The target is a membrane trafficking protein from Eubacteriales.

Target sequence: MSNQGNKNLMDLLNDKMLQVKLNNAIDMLKKGNTEELAKKLNKMDKNELIEKINEIDENKLKELNLKIDKDEMKKLINEVDMNSLSQLIGDRGDEIIDKLKKLLDSNQ

Starting minibinder sequence: SVKSALIDLAETIISLSKELKDYVKSNNLKTSSVDSLIEEVEKELELAKKVDEGDEEEMEAIAKRLKDYQDTLEIFVYLYAIIIKIRKLNNN

The two are predicted to dock like this:
């Protein structure tokens, strides 16, 4: 394996920014700080999130051996009011929800 | 070392997933999807502890799966944040 392969592996493992971002998001959820969470969700890179959702397809879920409770997730997503969604995360929330619905409905 | 970085990443994903689980549970939602993520990353942690430091191929496979689990956790965090927040706005 080349030095480029080892460099890429260590870069992957040392990406602390995602870990900090996730910890901050979880802290905001636990504190119930709705105004700050809405601002963070509104400003998130929706293209990046949509790309990650597209990458986690049914074949990937099987490869990862993840047993997602799809009936539960479908019920929760179907409760999402689109007006409330637009107020919470701004534009393109419908696109994110549609991608999640597609993931949950495919081949399950 | 790569081995110690694998262990650290797996432990971090597990820790954050458990915090998400507590939040999901405290909001009266089922945790089984988050439980599945925790279970699989715990298996990766055990593999990372046992991997031979000379086995670059196995370490790379573990790392790529851990990255995918980390991306899955990110999706779960945003999904549950959106769902729980909207339910609170609608007075569920």
């Amino acid at each position: 394996m080349s030095n480029q392969g080892n460099k890429n592996l260590m870069d992957l493992l040392n990406d602390k920014m995602l870990q900090v971002k996730l910890n901050n998001a979880i802290d905001m959820l636990k504190k119930g700080n709705t105004e700050e969470l809405a601002k963070k969700l509104n400003k998130m890179d929706k293209n990046e999130l949509i790309e990650k959702i597209n990458e986690i397809d049914e074949n990937k879920l099987k490869e990862l051996n993840l047993k997602i409770d799809k009936d539960e997730m479908k019920k929760l997503i179907n409760e999402v009011d689109m007006n409330s969604l637009s107020q919470l995360i701004g534009d393109r929330g419908d696109e994110i929800i549609d991608k999640l619905k597609k993931l949950l409905d495919s081949n399950q | 070392s790569v081995k110690s970085a694998l262990i650290d990443l797996a432990e971090t994903i597990i820790s954050l997933s458990k915090e998400l689980k507590d939040y999901v549970k405290s909001n009266n939602l089922k945790t089984s999807s988050v439980d599945s993520l925790i279970e699989e990353v715990e298996k990766e942690l055990e593999l990372a502890k046992k991997v031979d430091e000379g086995d670059e191929e196995e370490m790379e496979a573990i790392a790529k799966r851990l990255k995918d689990y980390q991306d899955t956790l990110e999706i779960f965090v945003y999904l549950y944040a959106i769902i729980i927040k909207i339910r609170k706005l609608n007075n569920n």

Every structure and every change in binding described here is computed, not measured.

Round 1 swaps K to L at position 30, in a binder loop, and S to N at position 32, in helix 2. Given these swaps, the variant is expected to bind far more weakly than the starting design, which remains the reference. L30 still lies against target E72, and N32 keeps the hydrogen bond to target D69. Elsewhere, packing on target Q19 and L88 loosens while binder L79 reaches target L100. These modest shifts do not explain so large a drop.

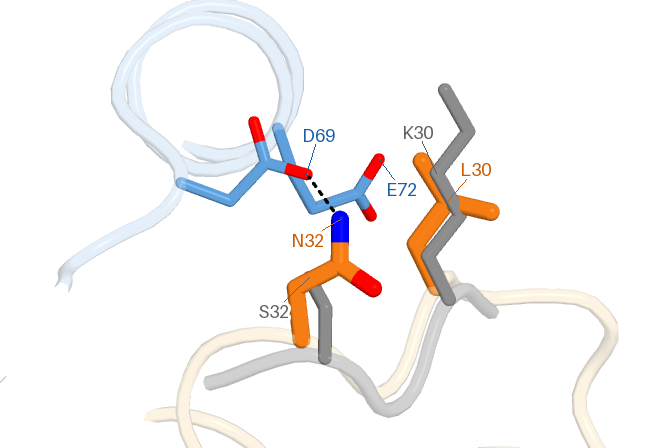
K to L at position 30 and S to N at position 32, with old side chains in gray, new ones in orange, and target D69 and E72 in blue. Here and below, any dashes link polar atoms that lie close in one sampled model; only those that persist from model to model count as bonds in the text.

Round 2 swaps L to I at position 9, in helix 1, and Y to E at position 78, in helix 3. The variant is dropped, with far worse predicted binding. Binder L9 only grazes the target, whereas Y78 rests against target L41, M44 and L49. The variant cannot be placed reliably. Putting a charge into that hydrophobic patch is the likelier cause, though the swaps are not separated.

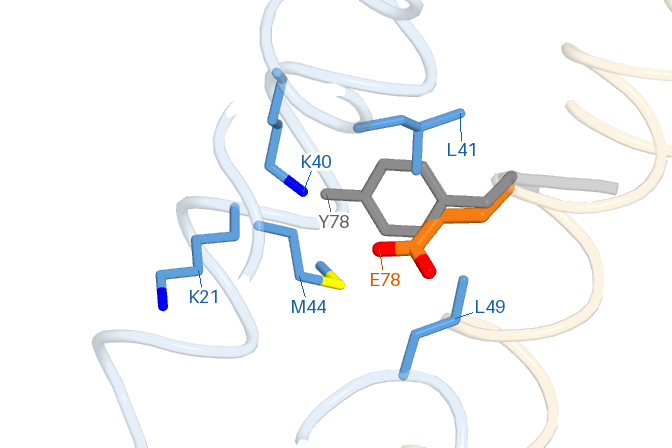
Y to E at position 78, with target K21, K40, L41, M44 and L49.

Round 3 modifies helix 1 through E to D at position 19, and predicted affinity holds steady. The shorter acid leaves target I26 and the like-charged D27 but keeps the salt bridge with target K30. Lost packing and eased repulsion may cancel out. The reference stays.

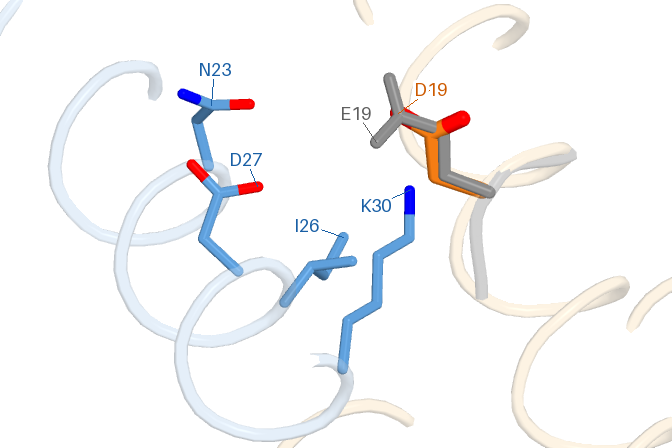
E to D at position 19, with target N23, I26, D27 and K30.

In round 4, if helix 3 takes on M to V at position 59 and K to I at position 67, engagement with the target will likely be impaired. Position 59 skims target L9 either way, and I67 meets target L12 as the lysine does. The losses lie elsewhere: binder V2 leaves target L9, binder I82 leaves target L88, and binder E74 loses its salt bridge with target K21. Neither swap can be blamed alone, and neither is kept.

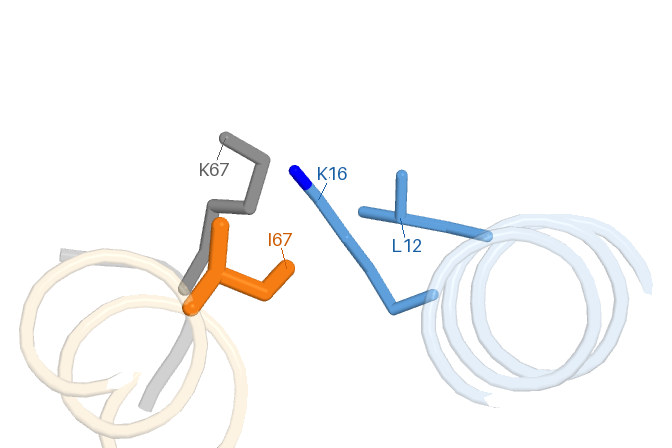
K to I at position 67, with target L12 and K16.

Round 5 tries K to L at position 67 alone. Following this swap, the binder is predicted to bind far more weakly. The lysine lies against target L12, but the leucine variant has no dependable bound arrangement and is set aside. Together with round 4, this suggests that a hydrophobic neighbor does not make a purely hydrophobic side chain suitable here. Lysine may fit because its flexible stem can pack while its charged tip stays in water.

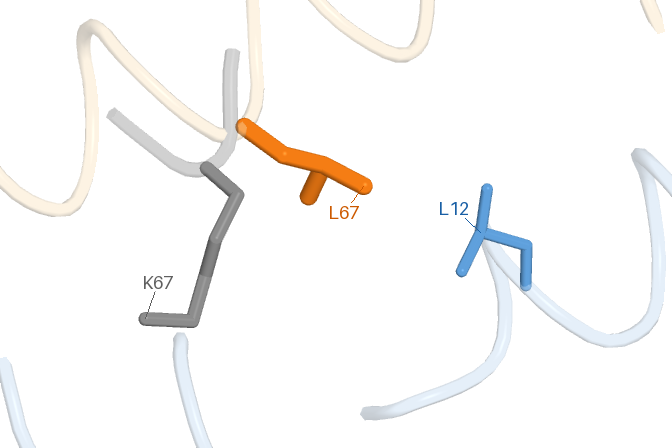
K to L at position 67, with target L12.

Round 6 swaps F to Y at position 76 and V to M at position 77, both in helix 3. Given this pair, the variant is expected to fall far short of the reference in binding. In the reference, binder F76 meets target I68, and binder V77 meets target L22 and I26. The variant's placement is too uncertain to read contacts from. An added hydroxyl or a longer chain may fit this nonpolar surface poorly, and both swaps are discarded.

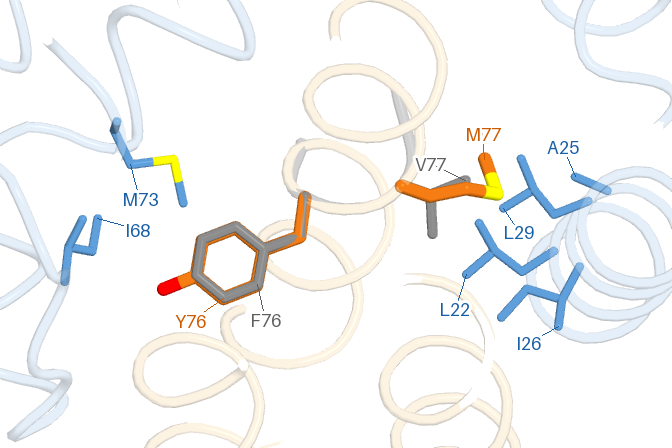
F to Y at position 76 and V to M at position 77, with target L22, A25, I26, L29, I68 and M73.

Round 7 swaps L to Y at position 79 and I to Q at position 86, further along helix 3. The variant is a keeper, predicted to bind better, and becomes the reference. Y79 retains the packing on target M73 and I77 and adds a hydrogen bond to the M73 backbone. Q86 gives up target S84 and L88, stays against V80 and L85, and bonds to the backbone of target D81.

Both new side chains thus combine packing with a polar link to the target's main chain, a plausible source of the gain, although neither is tested alone. Binder Y78 also gains a bond to the backbone of target I89, while binder S32 loses its bond to target D69.

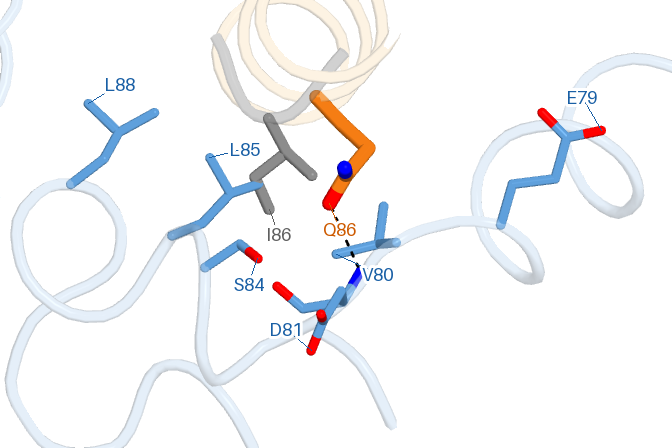
I to Q at position 86, with target E79, V80, D81, S84, L85 and L88.

Round 8 alters helix 3 through A to L at position 63, and computed affinity stays about level. Alanine touches target L13, and leucine extends to target L9 and L12 as well. There appears to be room for the bulk, but the extra contact brings no clear benefit, so the reference keeps alanine.

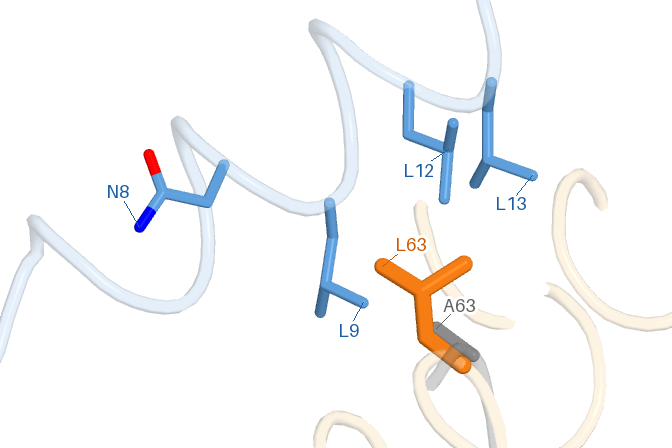
A to L at position 63, with target N8, L9, L12 and L13.

In round 9, if the binder takes on A to G at position 63, its engagement will likely be preserved. Glycine gives up the packing on target L13 and only brushes L9 and L12, and binder Y78 loses its bond to target I89. With larger and smaller residues both tolerated, this side chain seems to contribute little. The reference is unchanged.

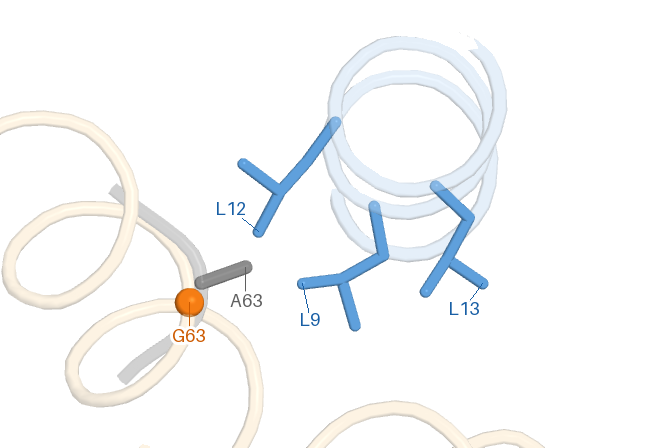
A to G at position 63, with target L9, L12 and L13.

Round 10 swaps M to S at position 59 and L to D at position 73, both in helix 3. Following these swaps, modelled binding is far weaker, and the reference stands. Binder M59 hardly reaches target L9, while binder L73 sits against target L22. No trustworthy complex emerges for the variant. The cost of burying aspartate against leucine is a likely reason, though a contribution from position 59 cannot be excluded.

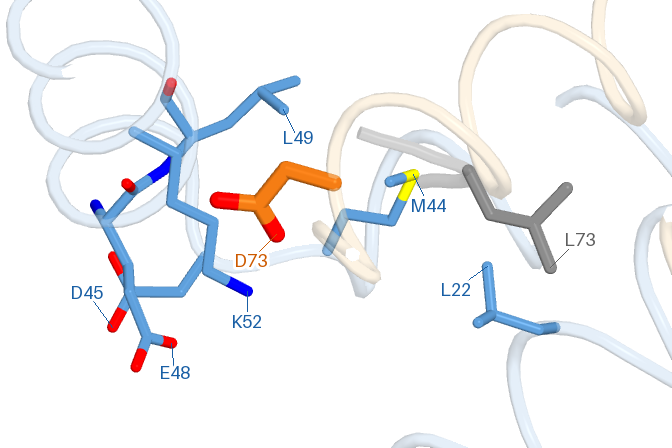
L to D at position 73, laid onto the reference pose, with target L22, M44, D45, E48, L49 and K52.

Round 11 swaps Y to F at position 69, in helix 3. Given this swap, the variant is expected to roughly equal the reference in binding. Removing the hydroxyl removes a hydrogen bond to the backbone of target L64, but the ring still covers target L64 and L66. That bond therefore looks dispensable, perhaps because it merely replaces one to water. Tyrosine stays.

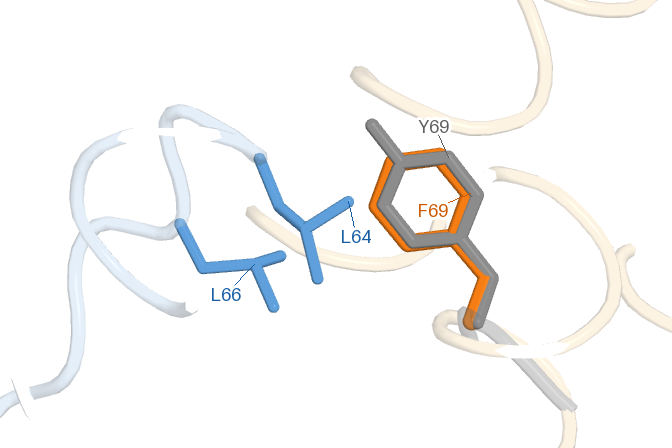
Y to F at position 69, with target L64 and L66.

Round 12 swaps L to A at position 6, in helix 1, and K to Q at position 85, in helix 3. The variant is kept as the new reference, with better predicted binding. A6 still touches target L13. Q85 keeps the lysine's hydrogen bond to target T34 and its contact with L88, and trades packing on target T34 and L85 for L37. Binder L66 now reaches target L13, and binder A81 reaches target L41. A neutral amide may suit these leucines better than a charge, or the smaller residue at position 6 may let neighbors settle closer; the pair leaves this open.

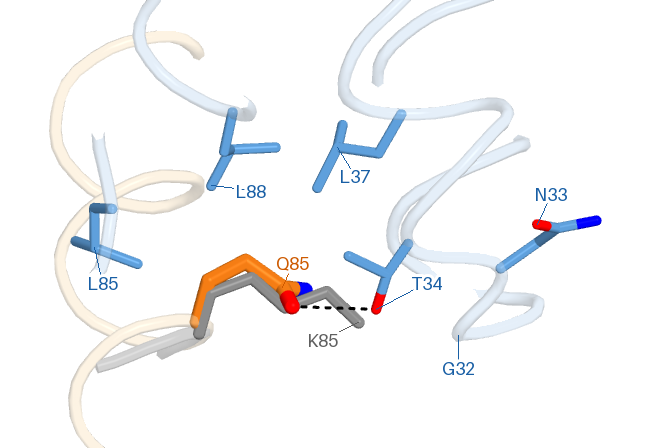
K to Q at position 85, with target G32, N33, T34, L37, L85 and L88.

Round 13 modifies this new reference through Y to F at position 69, and predicted affinity again holds steady. The ring remains on target L64 and L66 without the backbone bond, and binder V77 slips off target L22. The hydroxyl appears optional in this background too, and the swap is not carried forward.

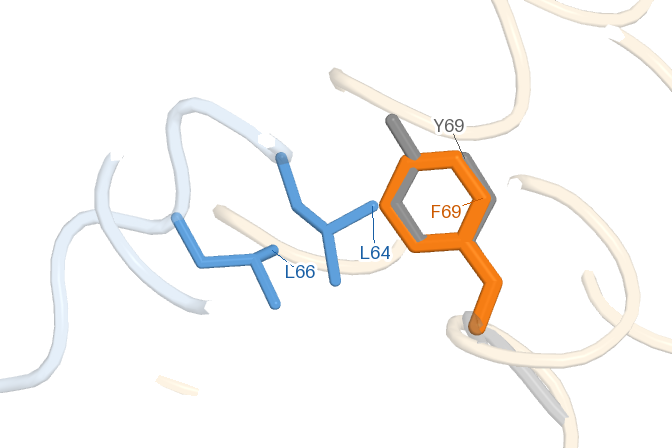
Y to F at position 69, beside target L64 and L66.

In round 14, if the binder takes on E to K at position 19 and Q to L at position 86, its engagement will likely be much the same. Binder E19 is only loosely in contact in this reference, whereas K19 forms a salt bridge with target D27, bonds to N23 and lies on I26. L86 exchanges the bond to the target D81 backbone for packing on target S84 and L88. The swaps may each be neutral or may offset one another. Neither is adopted.

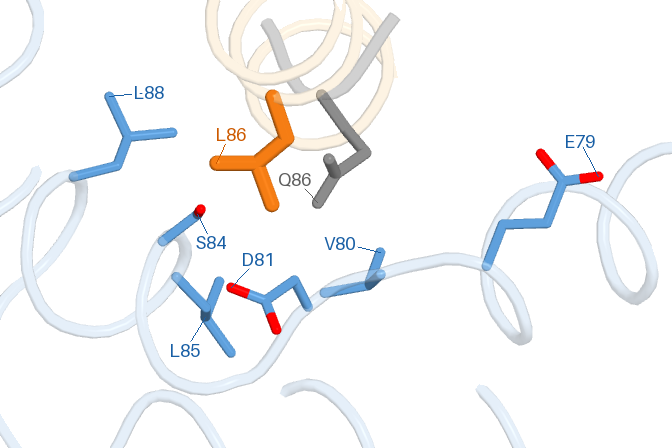
Q to L at position 86, with target E79, V80, D81, S84, L85 and L88.

Round 15 swaps L to V at position 16, in helix 1, and D to F at position 68, in helix 3. Following these swaps, the binder is predicted to bind more weakly. V16 touches target L22 in place of N23 and I26. F68 spreads onto target L61 and L66 but forfeits the salt bridge with target K60, and neighboring binder Y69 loses its bond to target L64. The lost charge pair or the shorter reach at position 16 could outweigh the added packing. The reference holds.

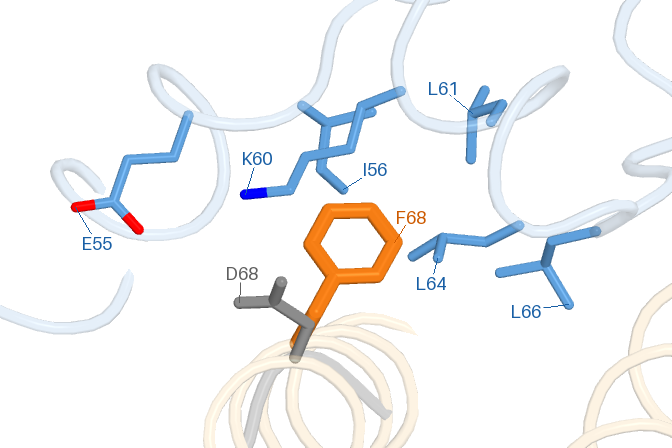
D to F at position 68, with target E55, I56, K60, L61, L64 and L66.

Round 16 swaps I to A at position 84, in helix 3. Given this swap, the variant is expected to surpass the reference in binding, and it takes its place. Isoleucine has no consistent target contact, and alanine only skirts target L29 and T34, so local packing does not explain the gain. Further away, binder D22 gains a salt bridge with target K30, the binder K30 backbone bonds to target E72, and binder S32 regains target D69, while binder A81 and I82 lose some packing. Trimming the side chain may let the binder seat differently.

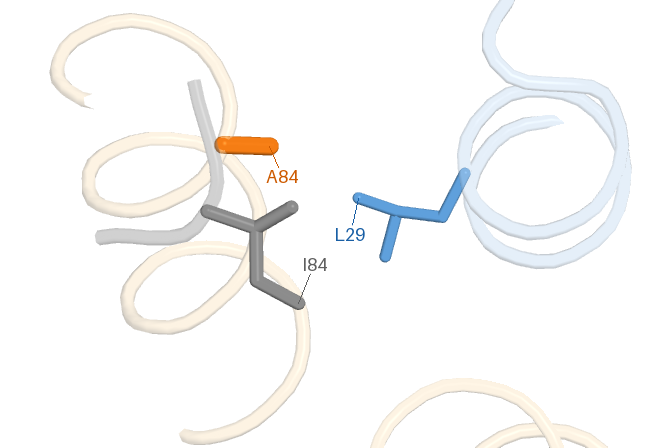
I to A at position 84, with target L29.

Round 17 swaps D to T at position 71, in helix 3. The variant shows no clear gain or loss in predicted binding. Threonine keeps the packing on target K52 and I56 but loses both the salt bridge with K52 and the repulsion from target E55. These effects plausibly balance, and aspartate is retained.

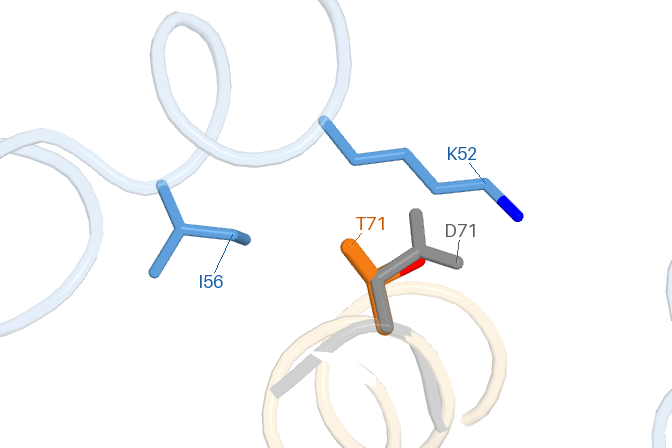
D to T at position 71, with target K52 and I56.

Round 18 changes the binder through Y to H at position 79, and its predicted affinity falls. Histidine still meets target M73 and I77 but lacks tyrosine's bond to the M73 backbone and its reach to target L104. This single swap suggests that the longer, hydroxyl-tipped ring matters here, though it cannot separate bonding from packing. Tyrosine stays.

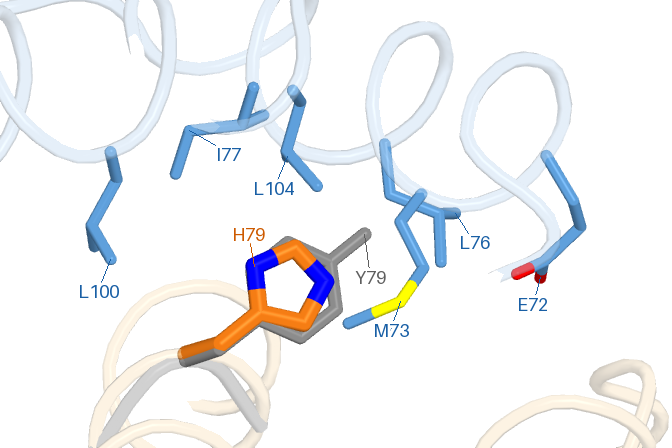
Y to H at position 79, with target E72, M73, L76, I77, L100 and L104.

The best design overall is the round 16 variant, predicted to bind far better than the start. It carries L to A at position 6, L to Y at position 79, I to A at position 84, K to Q at position 85 and I to Q at position 86.

Final sequence: SVKSAAIDLAETIISLSKELKDYVKSNNLKTSSVDSLIEEVEKELELAKKVDEGDEEEMEAIAKRLKDYQDTLEIFVYYYAIIAQQRKLNNN

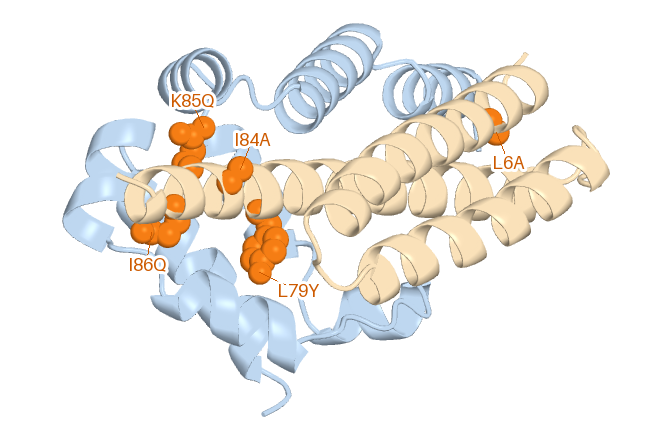
The whole final complex, with the target in pale blue, the binder in pale orange and side chains that differ from the start as orange spheres.

The predictions favor a binder whose helix 3 lays a hydrophobic face against the target's helices, supported by helices 1 and 2. Binder L73, F76, V77 and Y78 appear central, although each is changed only in a paired swap. Tyrosine is favored over histidine at position 79, and alanine over isoleucine at 84. Glutamines at 85 and 86, which both pack and hydrogen-bond, belong to favorable pairs, as does alanine at 6, though leucine may also serve at 86. Binder K67 is best retained, as is the combination of L16 with D68, the salt-bridge partner of target K60. Position 69 accepts tyrosine or phenylalanine, and positions 19, 63 and 71 tolerate the alternatives tried.

The predictions argue against acids at binder positions 73 and 78, enlarging 76 and 77 together, branched hydrophobic residues at 67, and leucine at 30 combined with asparagine at 32. They do not reward extra hydrophobic contact in itself, and favor keeping the nonpolar face intact with suitable polar partners around it.